# Worked Problems at a Greasy, Charged Helix: An Antibody Against Sterm_3079

How does an antibody hold a surface that is both oily and charged? The target here is the bacterial UPF0310 protein Sterm_3079, and the site centers on a helix where aromatic and aliphatic side chains sit among acids and bases. Greasy groups must be covered by greasy groups, and each charge should meet a partner or stay in water. The binder is an antibody Fv, with one heavy and one light variable domain. Structures and binding effects alike are computed, not measured, and may be mistaken.

Target sequence: MKNKKFWIGVVSKNNAMKGAKGGFIQLCHGKKAPLAKIKKGDFLVYYSSKEDIDDKKPYQYFTAVAEITGDFEYQYDMGYGFVPFRKDARFYKCDEADIRPLIPELSFIEDKKHWGYYFRYNYLEISRDDFIIIWKAMNVQYK

Starting design, heavy then light: VH: QVQLVQSGAEVRKPGASVKVSCKASGDSFSNYAYSWVRQAPGQGLEWMGSILLLFDHIAYAQKFQGRVTITADESTSTAYMELSSLRSEDTAIYYCARELISSRALESWGKGTLVTVSS VL: DIQMTQSPSTLSASIGDRVTITCRASEGLNNGLAWYQQKPGKAPKLLIYKASTLQSGAPSRFSGSGSGTDFTLTISSLQPDDFATYYCQQELKIPLTFGGGTKLEIK

Structure prediction before any mutation:
Amino acid sequence: MKNKKFWIGVVSKNNAMKGAKGGFIQLCHGKKAPLAKIKKGDFLVYYSSKEDIDDKKPYQYFTAVAEITGDFEYQYDMGYGFVPFRKDARFYKCDEADIRPLIPELSFIEDKKHWGYYFRYNYLEISRDDFIIIWKAMNVQYK
Amino acid sequence: QVQLVQSGAEVRKPGASVKVSCKASGDSFSNYAYSWVRQAPGQGLEWMGSILLLFDHIAYAQKFQGRVTITADESTSTAYMELSSLRSEDTAIYYCARELISSRALESWGKGTLVTVSS
Amino acid sequence: DIQMTQSPSTLSASIGDRVTITCRASEGLNNGLAWYQQKPGKAPKLLIYKASTLQSGAPSRFSGSGSGTDFTLTISSLQPDDFATYYCQQELKIPLTFGGGTKLEIK
């Protein structure tokens, strides 16, 4: 079966940029289980509610977008007792996109007033149509 | 700018099928969505469906669901539209068009392929 | 499906006139609207996308405005090359839908 799936991952902007620079995705504070669901050939966009994990001020942008290239999750020792699971991914050059103008367009957001609720899990699967809306809003470059 | 080169005019009898091709001259064929739009004589524009290979995404207008098949071949940078069970009201010019990268607006259009359905 | 209502269906104007064409959507589009020009025997040509963004190569006398459900294409000073049929298209949701067209004729 070769049906691609489309995902949103919820991370801070700073962590999204680390993944983009390093060519990997990391989800749910380094857990294995979310990565096991995300297969080679899937696409993932990062949504960042904060610029940094400790910030109190909202950011509310889609910040990075990737194609999953790795077959397997692997552990990476970050050197201070944190050994998260990662999966290799190719990040595309793109603009950041403010989520707020997109809220009326995104079908997975049924409650437009309390839209933040849909991002309280650290990742979610979305439809192709919703992913394409986000992809086009980010003006993703093909190389 | 991308150029979209379409196959030549076709004449068909009612009940037959027709397949129109659209060859794109640009880079990164699979990264763009390609739409098919038809225009009957003296009429407006009617979207039939689209394909975006990067995401394995094919969509059809409800009116054509079950009669239209849209495919593409990355190796030849060619999109195809096949319309079956033709009727006289399917006589039209069939355009292929490429979406902009940042919207669903149709940036580049082929010159169109006239399909005439007559008994 | 989002219905697009375009008015007027036919418009007569003289060279130099300021011309406006309107398009109304059955649902809110935010800025998701495009305008096309089509001359007889030719494919449509994109003029405006995202309601107000002028396509590269389109003459600057064309402008688009509006958001939500009501949109306007304006030609600031009509030129001989502008006599054509104009279509709006919502670019927000599949199925993509077009207005019925406005034929701009020489007066």

Residues are numbered sequentially along each chain. On the target, Phe6, Phe43, Phe131, Ile132 and Trp135 form the oily part, while Lys4, Glu105, Arg128, Asp129 and Lys136 supply charge. Tyr142 lies near the end of the chain. In the starting model, heavy Phe55 reaches the oily part, and heavy Asp56 and Glu99 form salt bridges with Lys4 and Lys136. Each candidate below alters the working design, which is the best one so far.

## Heavy chain: methionine for Phe55, arginine for Ser103

Q: Heavy Phe55 is in the second heavy loop and Ser103 in the third. What happens with methionine in place of Phe55 and arginine in place of Ser103?

A: The pair is predicted to impair binding severely, so the working design stays. Phe55 had lain against target Phe6, Phe43, Phe131, Ile132 and Trp135, and its backbone bonded to Arg128. The backbone of Ser103 bonded to Lys136. The new model gives no trustworthy placement for either residue. Losing an aromatic ring among aromatic neighbors may matter, but the two changes are not separated.

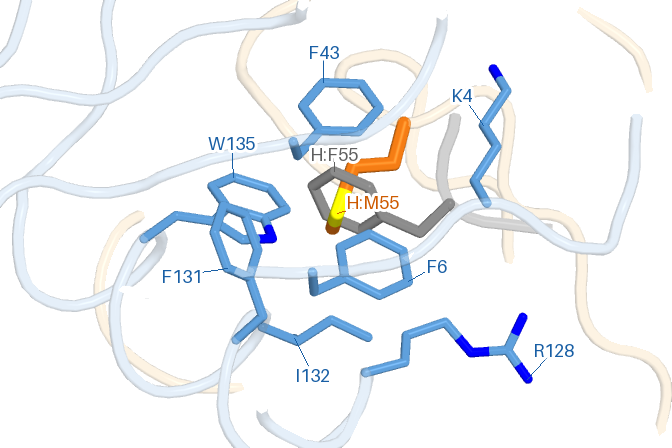
Methionine in place of heavy Phe55, near target Phe43, Ile132 and Trp135; old side chain gray, new one orange, target residues blue. Only one of the repeated predictions is pictured each time, with dashes for its possible hydrogen bonds; the text follows the consensus of the predictions, so the two can differ.

## Heavy chain: valine for Leu100, tyrosine for Arg104

Q: Both residues sit in the third heavy loop, facing target Lys136. How does the candidate fare with valine in place of Leu100 and tyrosine in place of Arg104?

A: It is predicted to impair binding, and it is set aside. Before the change, the backbone of Leu100 hydrogen-bonded to Lys136, and the Arg104 side chain lay along that same lysine. Neither replacement is placed reliably, so the contacts do not explain the loss or say which change is responsible.

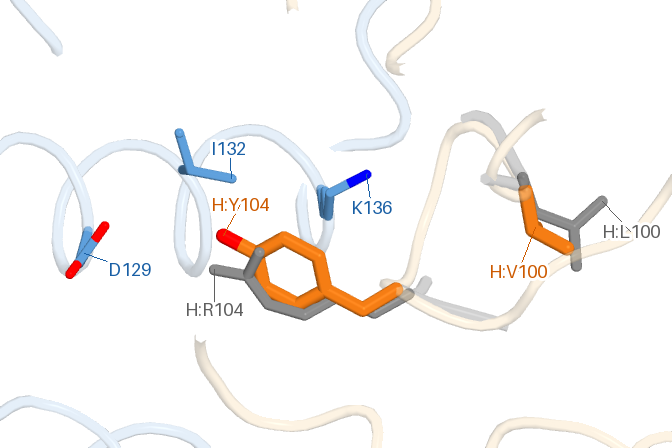
Valine in place of heavy Leu100 and tyrosine in place of heavy Arg104, near target Asp129, Ile132 and Lys136.

## Heavy chain: tryptophan for Asn31

Q: Heavy Asn31, in the first heavy loop, touches only target Tyr142. What does tryptophan in place of Asn31 do?

A: It is predicted to improve binding and becomes part of the working design. The small polar side chain had one neighbor; the large aromatic one reaches Tyr92, Trp135, Gln141 and Tyr142. Added aromatic contact is the likely reason, and since this change stands alone, the gain is its own.

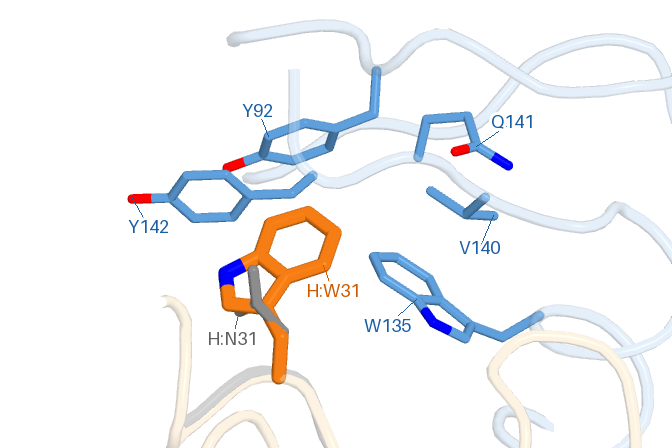
Tryptophan in place of heavy Asn31, near target Tyr92, Trp135 and Tyr142.

## Heavy chain: glutamate for Leu54

Q: Heavy Leu54, in the second loop, rests against target Phe43 and Trp135. Can glutamate in place of Leu54 serve there?

A: No: the change is predicted to impair binding severely, and leucine stays. The model no longer places residue 54 with confidence. A likely cause is that a negative charge is poorly suited to a spot lined by two aromatic side chains. Only one residue differs, so the loss belongs to it.

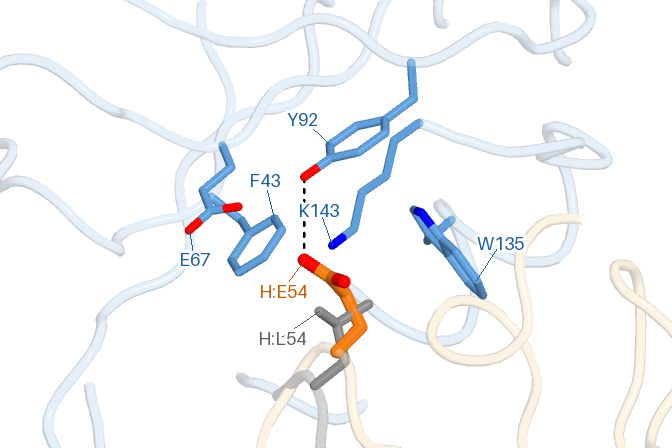
Glutamate in place of heavy Leu54, near target Phe43 and Trp135.

## Heavy chain: arginine for Ile101, phenylalanine for Arg104

Q: In the third heavy loop, Ile101 makes only slight contact with target Lys136, Asn139 and Val140, while Arg104 lies against Lys136. What follows from arginine in place of Ile101 and phenylalanine in place of Arg104?

A: The pair is predicted to improve binding, and both changes are carried forward. The Arg101 side chain now hydrogen-bonds to the backbone of Val140 and also bonds to Gln141. Phe104 covers Ile132 and Ile133 while still touching Lys136. Each new side chain appears to suit its surroundings, polar in one case and oily in the other, but their shares of the gain are unknown.

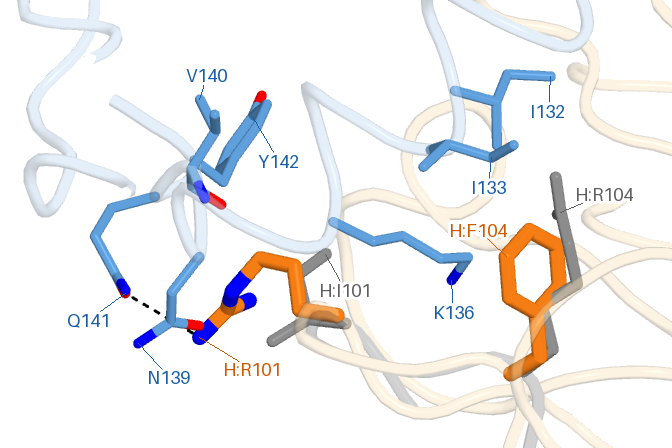
Arginine in place of heavy Ile101 and phenylalanine in place of heavy Arg104, near target Ile132, Ile133, Val140 and Gln141.

## Heavy chain: leucine for Phe55, aspartate for His57

Q: Phe55 still fills the oily part, and His57, two residues along the same loop, hydrogen-bonds to target Asp129 and touches Arg128 and Ile132. How does the candidate do with leucine in place of Phe55 and aspartate in place of His57?

A: Binding is predicted to be severely impaired, so the working design is unchanged. Neither new residue has a dependable position in the model. Aspartate would bring a negative charge toward the negative Asp129, a plausible source of repulsion, while leucine gives up the aromatic ring. The pair cannot be divided.

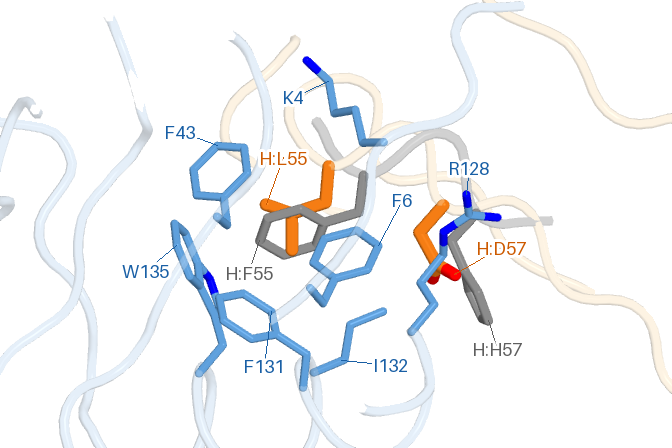
Leucine in place of heavy Phe55 and aspartate in place of heavy His57, near target Phe43, Arg128, Ile132 and Trp135.

## Light chain: tyrosine for Leu92, arginine for Ile94

Q: Two residues of the third light loop change. Leu92 touches target Glu105, and Ile94 has only a faint contact with Asp129. What do tyrosine in place of Leu92 and arginine in place of Ile94 bring?

A: Together they are predicted to improve binding, and both are kept. Tyr92 hydrogen-bonds through its side chain to the backbone of Pro104 and Glu105 and lies against both residues. Arg94 at first makes only light contact with Asp129 and Ile132. The new polar contacts of Tyr92 probably help, though the trial does not isolate them.

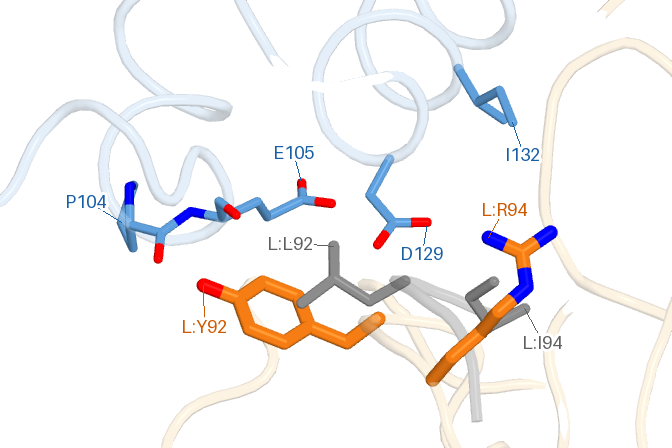
Tyrosine in place of light Leu92 and arginine in place of light Ile94, near target Pro104, Glu105 and Asp129.

## Heavy chain: threonine for Ser103, isoleucine for Phe104

Q: The third heavy loop is revisited, with threonine in place of Ser103 and isoleucine in place of Phe104. Is an aliphatic side chain enough at 104?

A: The candidate is predicted to impair binding severely and is dropped. Thr103 keeps the backbone bond to Lys136. Ile104 still touches Lys136 but loses Ile132 and Ile133, which Phe104 had covered. The smaller side chain's reduced oily contact is a reasonable suspect, not a proven one, because residue 103 changed too.

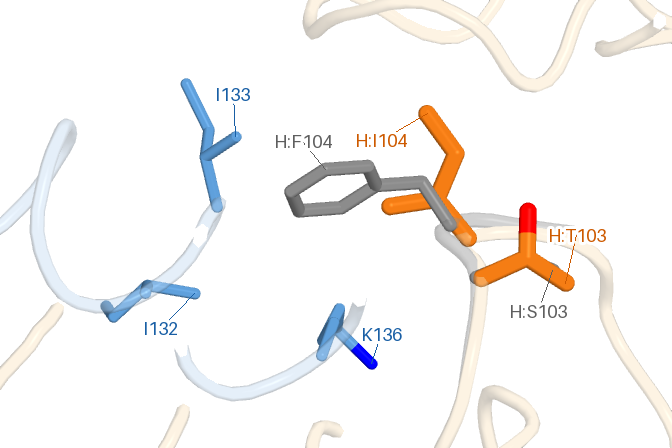
Threonine in place of heavy Ser103 and isoleucine in place of heavy Phe104, near target Ile132, Ile133 and Lys136.

## Heavy chain: isoleucine for Ser30, serine for Trp31

Q: In the first heavy loop, Ser30 has no steady target contact, while Trp31 touches Tyr92, Trp135 and Tyr142. What if isoleucine takes the place of Ser30 and serine that of Trp31?

A: The exchange is predicted to improve binding, and both changes enter the working design. Ile30 now lies against Tyr142; Ser31 keeps that tyrosine but gives up Tyr92 and Trp135. Elsewhere, heavy Leu54 gains contact with Tyr142, and heavy Arg101 gains a hydrogen bond to Asn139. Those gains may outweigh the lost tryptophan contacts, but the model cannot assign credit within the pair.

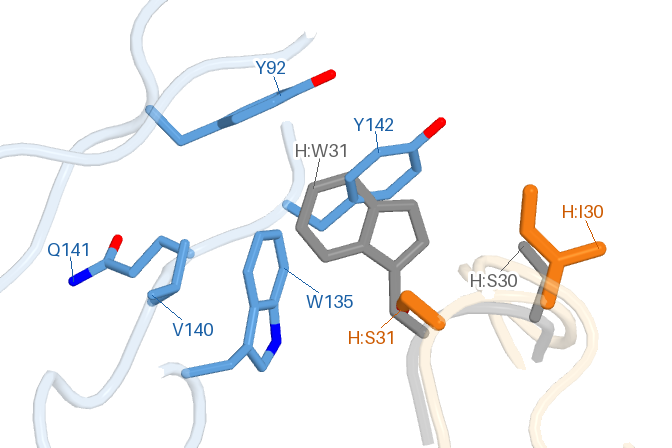
Isoleucine in place of heavy Ser30 and serine in place of heavy Trp31, near target Tyr92, Trp135 and Tyr142.

## Light chain: isoleucine for Asn30

Q: Light Asn30, in the first light loop, hydrogen-bonds through its side chain to the backbone of target Pro101. What does isoleucine in place of Asn30 cost?

A: Binding is predicted to stay about the same, and the working design keeps asparagine. Isoleucine cannot make that side-chain bond and only grazes Pro101 and Pro104. The bond therefore seems to contribute little, or the new oily contact roughly makes up for it.

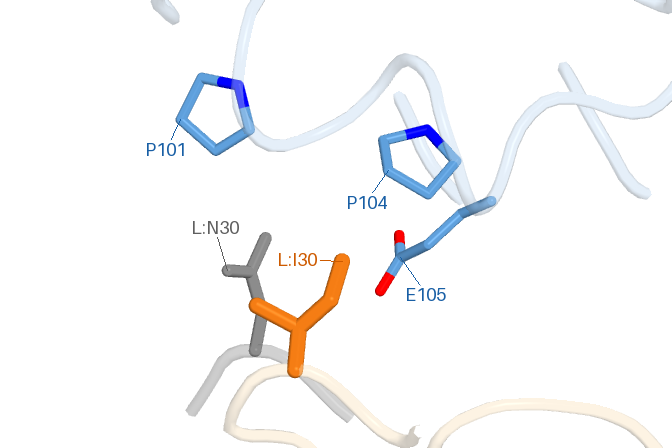
Isoleucine in place of light Asn30, near target Pro101, Pro104 and Glu105.

## Heavy chain: alanine for Ser31, tyrosine for Phe55

Q: Tyrosine in place of Phe55 keeps the ring and adds a hydroxyl; alanine in place of Ser31 removes one. How does this candidate compare?

A: It is predicted to impair binding severely, and neither change is kept. Ala31 still touches Tyr142. Tyr55 retains all of Phe55's contacts and even gains a hydrogen bond to Trp135. The visible losses are nearby: Leu54 loses its backbone bond to Lys4 and its contact with Trp135, and Arg101 loses its bond to Asn139. A polar hydroxyl in an oily setting may be costly, but the contacts do not settle it.

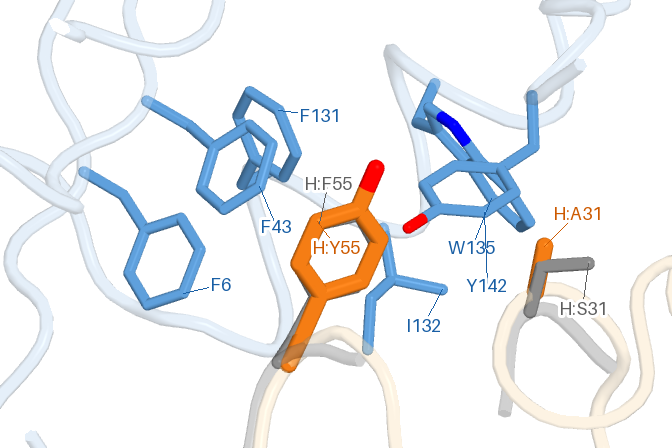
Alanine in place of heavy Ser31 and tyrosine in place of heavy Phe55, near target Phe43, Trp135 and Tyr142.

## Heavy chain: tyrosine for Glu99

Q: Heavy Glu99, at the start of the third loop's contacts, forms a salt bridge with target Lys136. Can tyrosine in place of Glu99 stand in?

A: It cannot, by this prediction: binding is severely impaired, and glutamate remains. Tyrosine has no negative charge to pair with the lysine, which probably explains much of the loss. Its own position is not modelled reliably. As a single change, it points directly to residue 99.

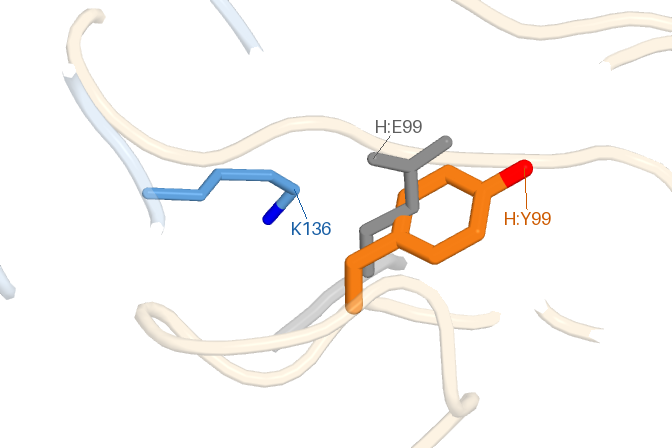
Tyrosine in place of heavy Glu99, near target Lys136.

## Heavy chain: tyrosine for Leu100, arginine for Ser102

Q: The backbone of Leu100 bonds to target Lys136, and Ser102 touches Asn139. What do tyrosine in place of Leu100 and arginine in place of Ser102 do?

A: They are predicted to impair binding, so the working design stands. Both residues keep their listed contacts. The one recorded loss is in the other chain, where light Arg94 had come to form a salt bridge with Asp129 and no longer does. How the heavy-chain changes would cause that is unclear.

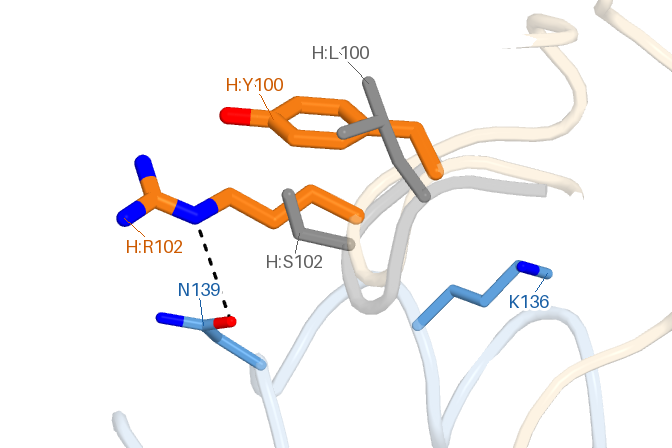
Tyrosine in place of heavy Leu100 and arginine in place of heavy Ser102, near target Lys136 and Asn139.

## Heavy chain: valine for Phe55, arginine for Ser103

Q: Position 55 is tested again, with valine in place of Phe55 and arginine in place of Ser103. Does a small oily side chain suffice?

A: The pair is predicted to impair binding severely and goes no further. Val55 still meets Phe6, Phe43, Phe131 and Ile132 but loses Trp135; the backbone bonds at 55 and 103 survive. Heavy Leu54 loses its bond to Lys4, light Asn30 its bond to Pro101, and Arg101 trades Asn139 for the Val140 backbone. Valine's smaller size likely contributes, with arginine's part unresolved.

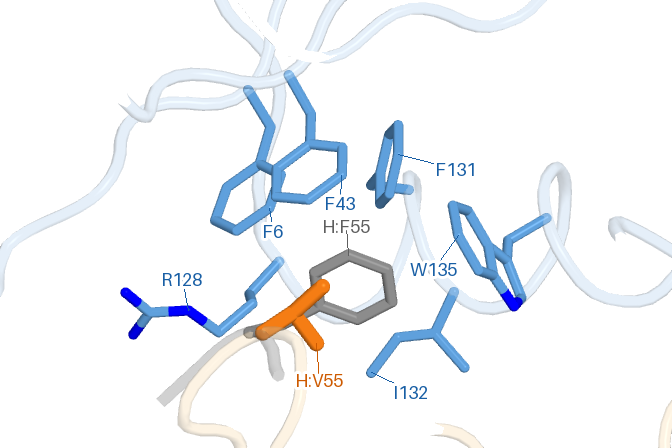
Valine in place of heavy Phe55, near target Phe43, Phe131, Ile132 and Trp135.

## Heavy chain: tryptophan for Leu52; light chain: asparagine for Arg94

Q: Heavy Leu52, in the second loop, touches target Ile132, and light Arg94 bridges to Asp129. What is the net effect of tryptophan in place of Leu52 and asparagine in place of Arg94?

A: Binding is predicted to be about level, and the working design is retained. Trp52 adds contact with Trp135 and Lys136, while Asn94 loses the salt bridge and heavy Phe104 loses Ile133. Gains and losses may cancel, but the pair cannot show that.

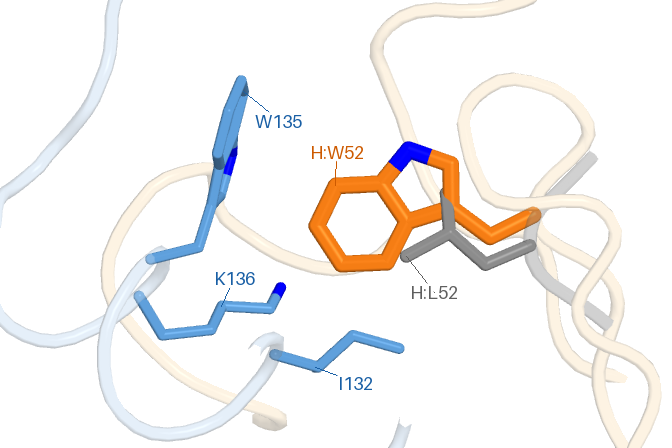
Tryptophan in place of heavy Leu52, near target Ile132, Trp135 and Lys136.

## Heavy chain: valine for Leu54; light chain: aspartate for Asn30

Q: What changes with valine in place of heavy Leu54 and aspartate in place of light Asn30?

A: The candidate is predicted to impair binding and is not adopted. Val54 keeps its backbone bond to Lys4 and its contact with Tyr142 but loses Phe43 and Trp135. Asp30 loses the bond to Pro101. Isoleucine lost that same bond at little predicted cost, so valine's smaller oily surface is the stronger suspect, though aspartate's charge could also matter.

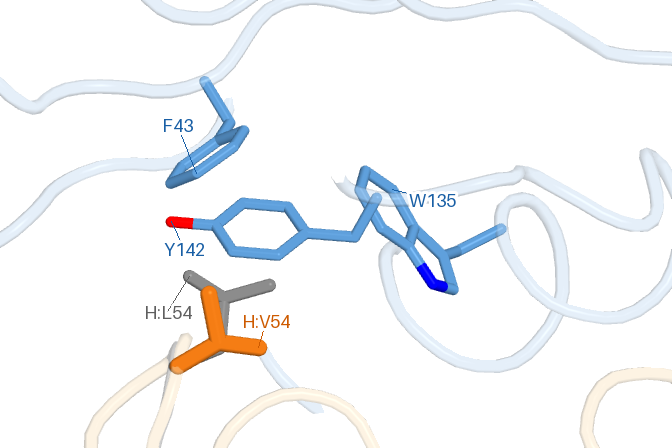
Valine in place of heavy Leu54, near target Phe43, Trp135 and Tyr142.

## The design that results

The overall best is the working design last altered by isoleucine at heavy 30 and serine at heavy 31. It also carries heavy Arg101 and Phe104 and light Tyr92 and Arg94, and it is predicted to bind far better than the start.

Final design, heavy then light: VH: QVQLVQSGAEVRKPGASVKVSCKASGDSFISYAYSWVRQAPGQGLEWMGSILLLFDHIAYAQKFQGRVTITADESTSTAYMELSSLRSEDTAIYYCARELRSSFALESWGKGTLVTVSS VL: DIQMTQSPSTLSASIGDRVTITCRASEGLNNGLAWYQQKPGKAPKLLIYKASTLQSGAPSRFSGSGSGTDFTLTISSLQPDDFATYYCQQEYKRPLTFGGGTKLEIK

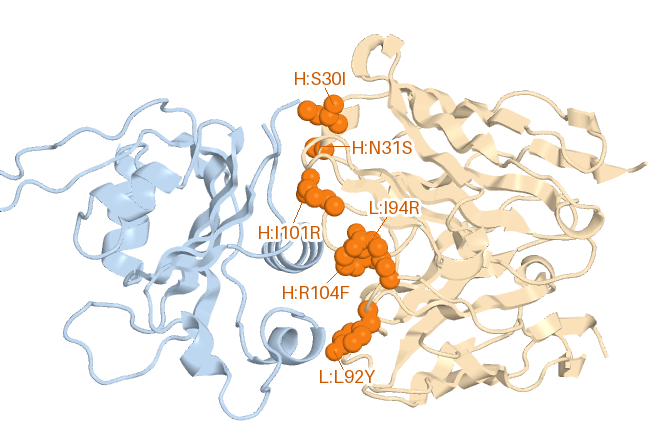
The whole final complex, target pale blue and binder pale orange, with the side chains that differ from the start as orange spheres.

## What this target wants from a binder

The predictions favor an oily center with charges matched around it. Heavy 55 calls for phenylalanine: methionine, leucine, valine and tyrosine all accompany severe predicted losses, though always beside a second change. Heavy 54 favors leucine; glutamate alone is severely harmful, and valine does worse in a pair.

Heavy 99 needs a negative charge for Lys136. At heavy 104, phenylalanine over Ile132 and Ile133 looks best, while tyrosine and isoleucine appear only in losing pairs. Heavy 100 and 103 contact Lys136 through their backbones, and every pair that altered either one lost ground, so leaving them alone is the cautious choice.

Toward the target's end, a long polar side chain such as arginine at heavy 101 is favored, with an oily residue at heavy 30 against Tyr142. Heavy 31 depends on context: tryptophan beats asparagine, yet serine beside Ile30 does better still. On the light chain, tyrosine at 92 and arginine at 94 arrived together in a gain, while position 30 tolerates isoleucine.

Above all, the predictions advise against putting charge into the oily center, shrinking the side chains that fill it, or leaving Lys136 without its acidic partner.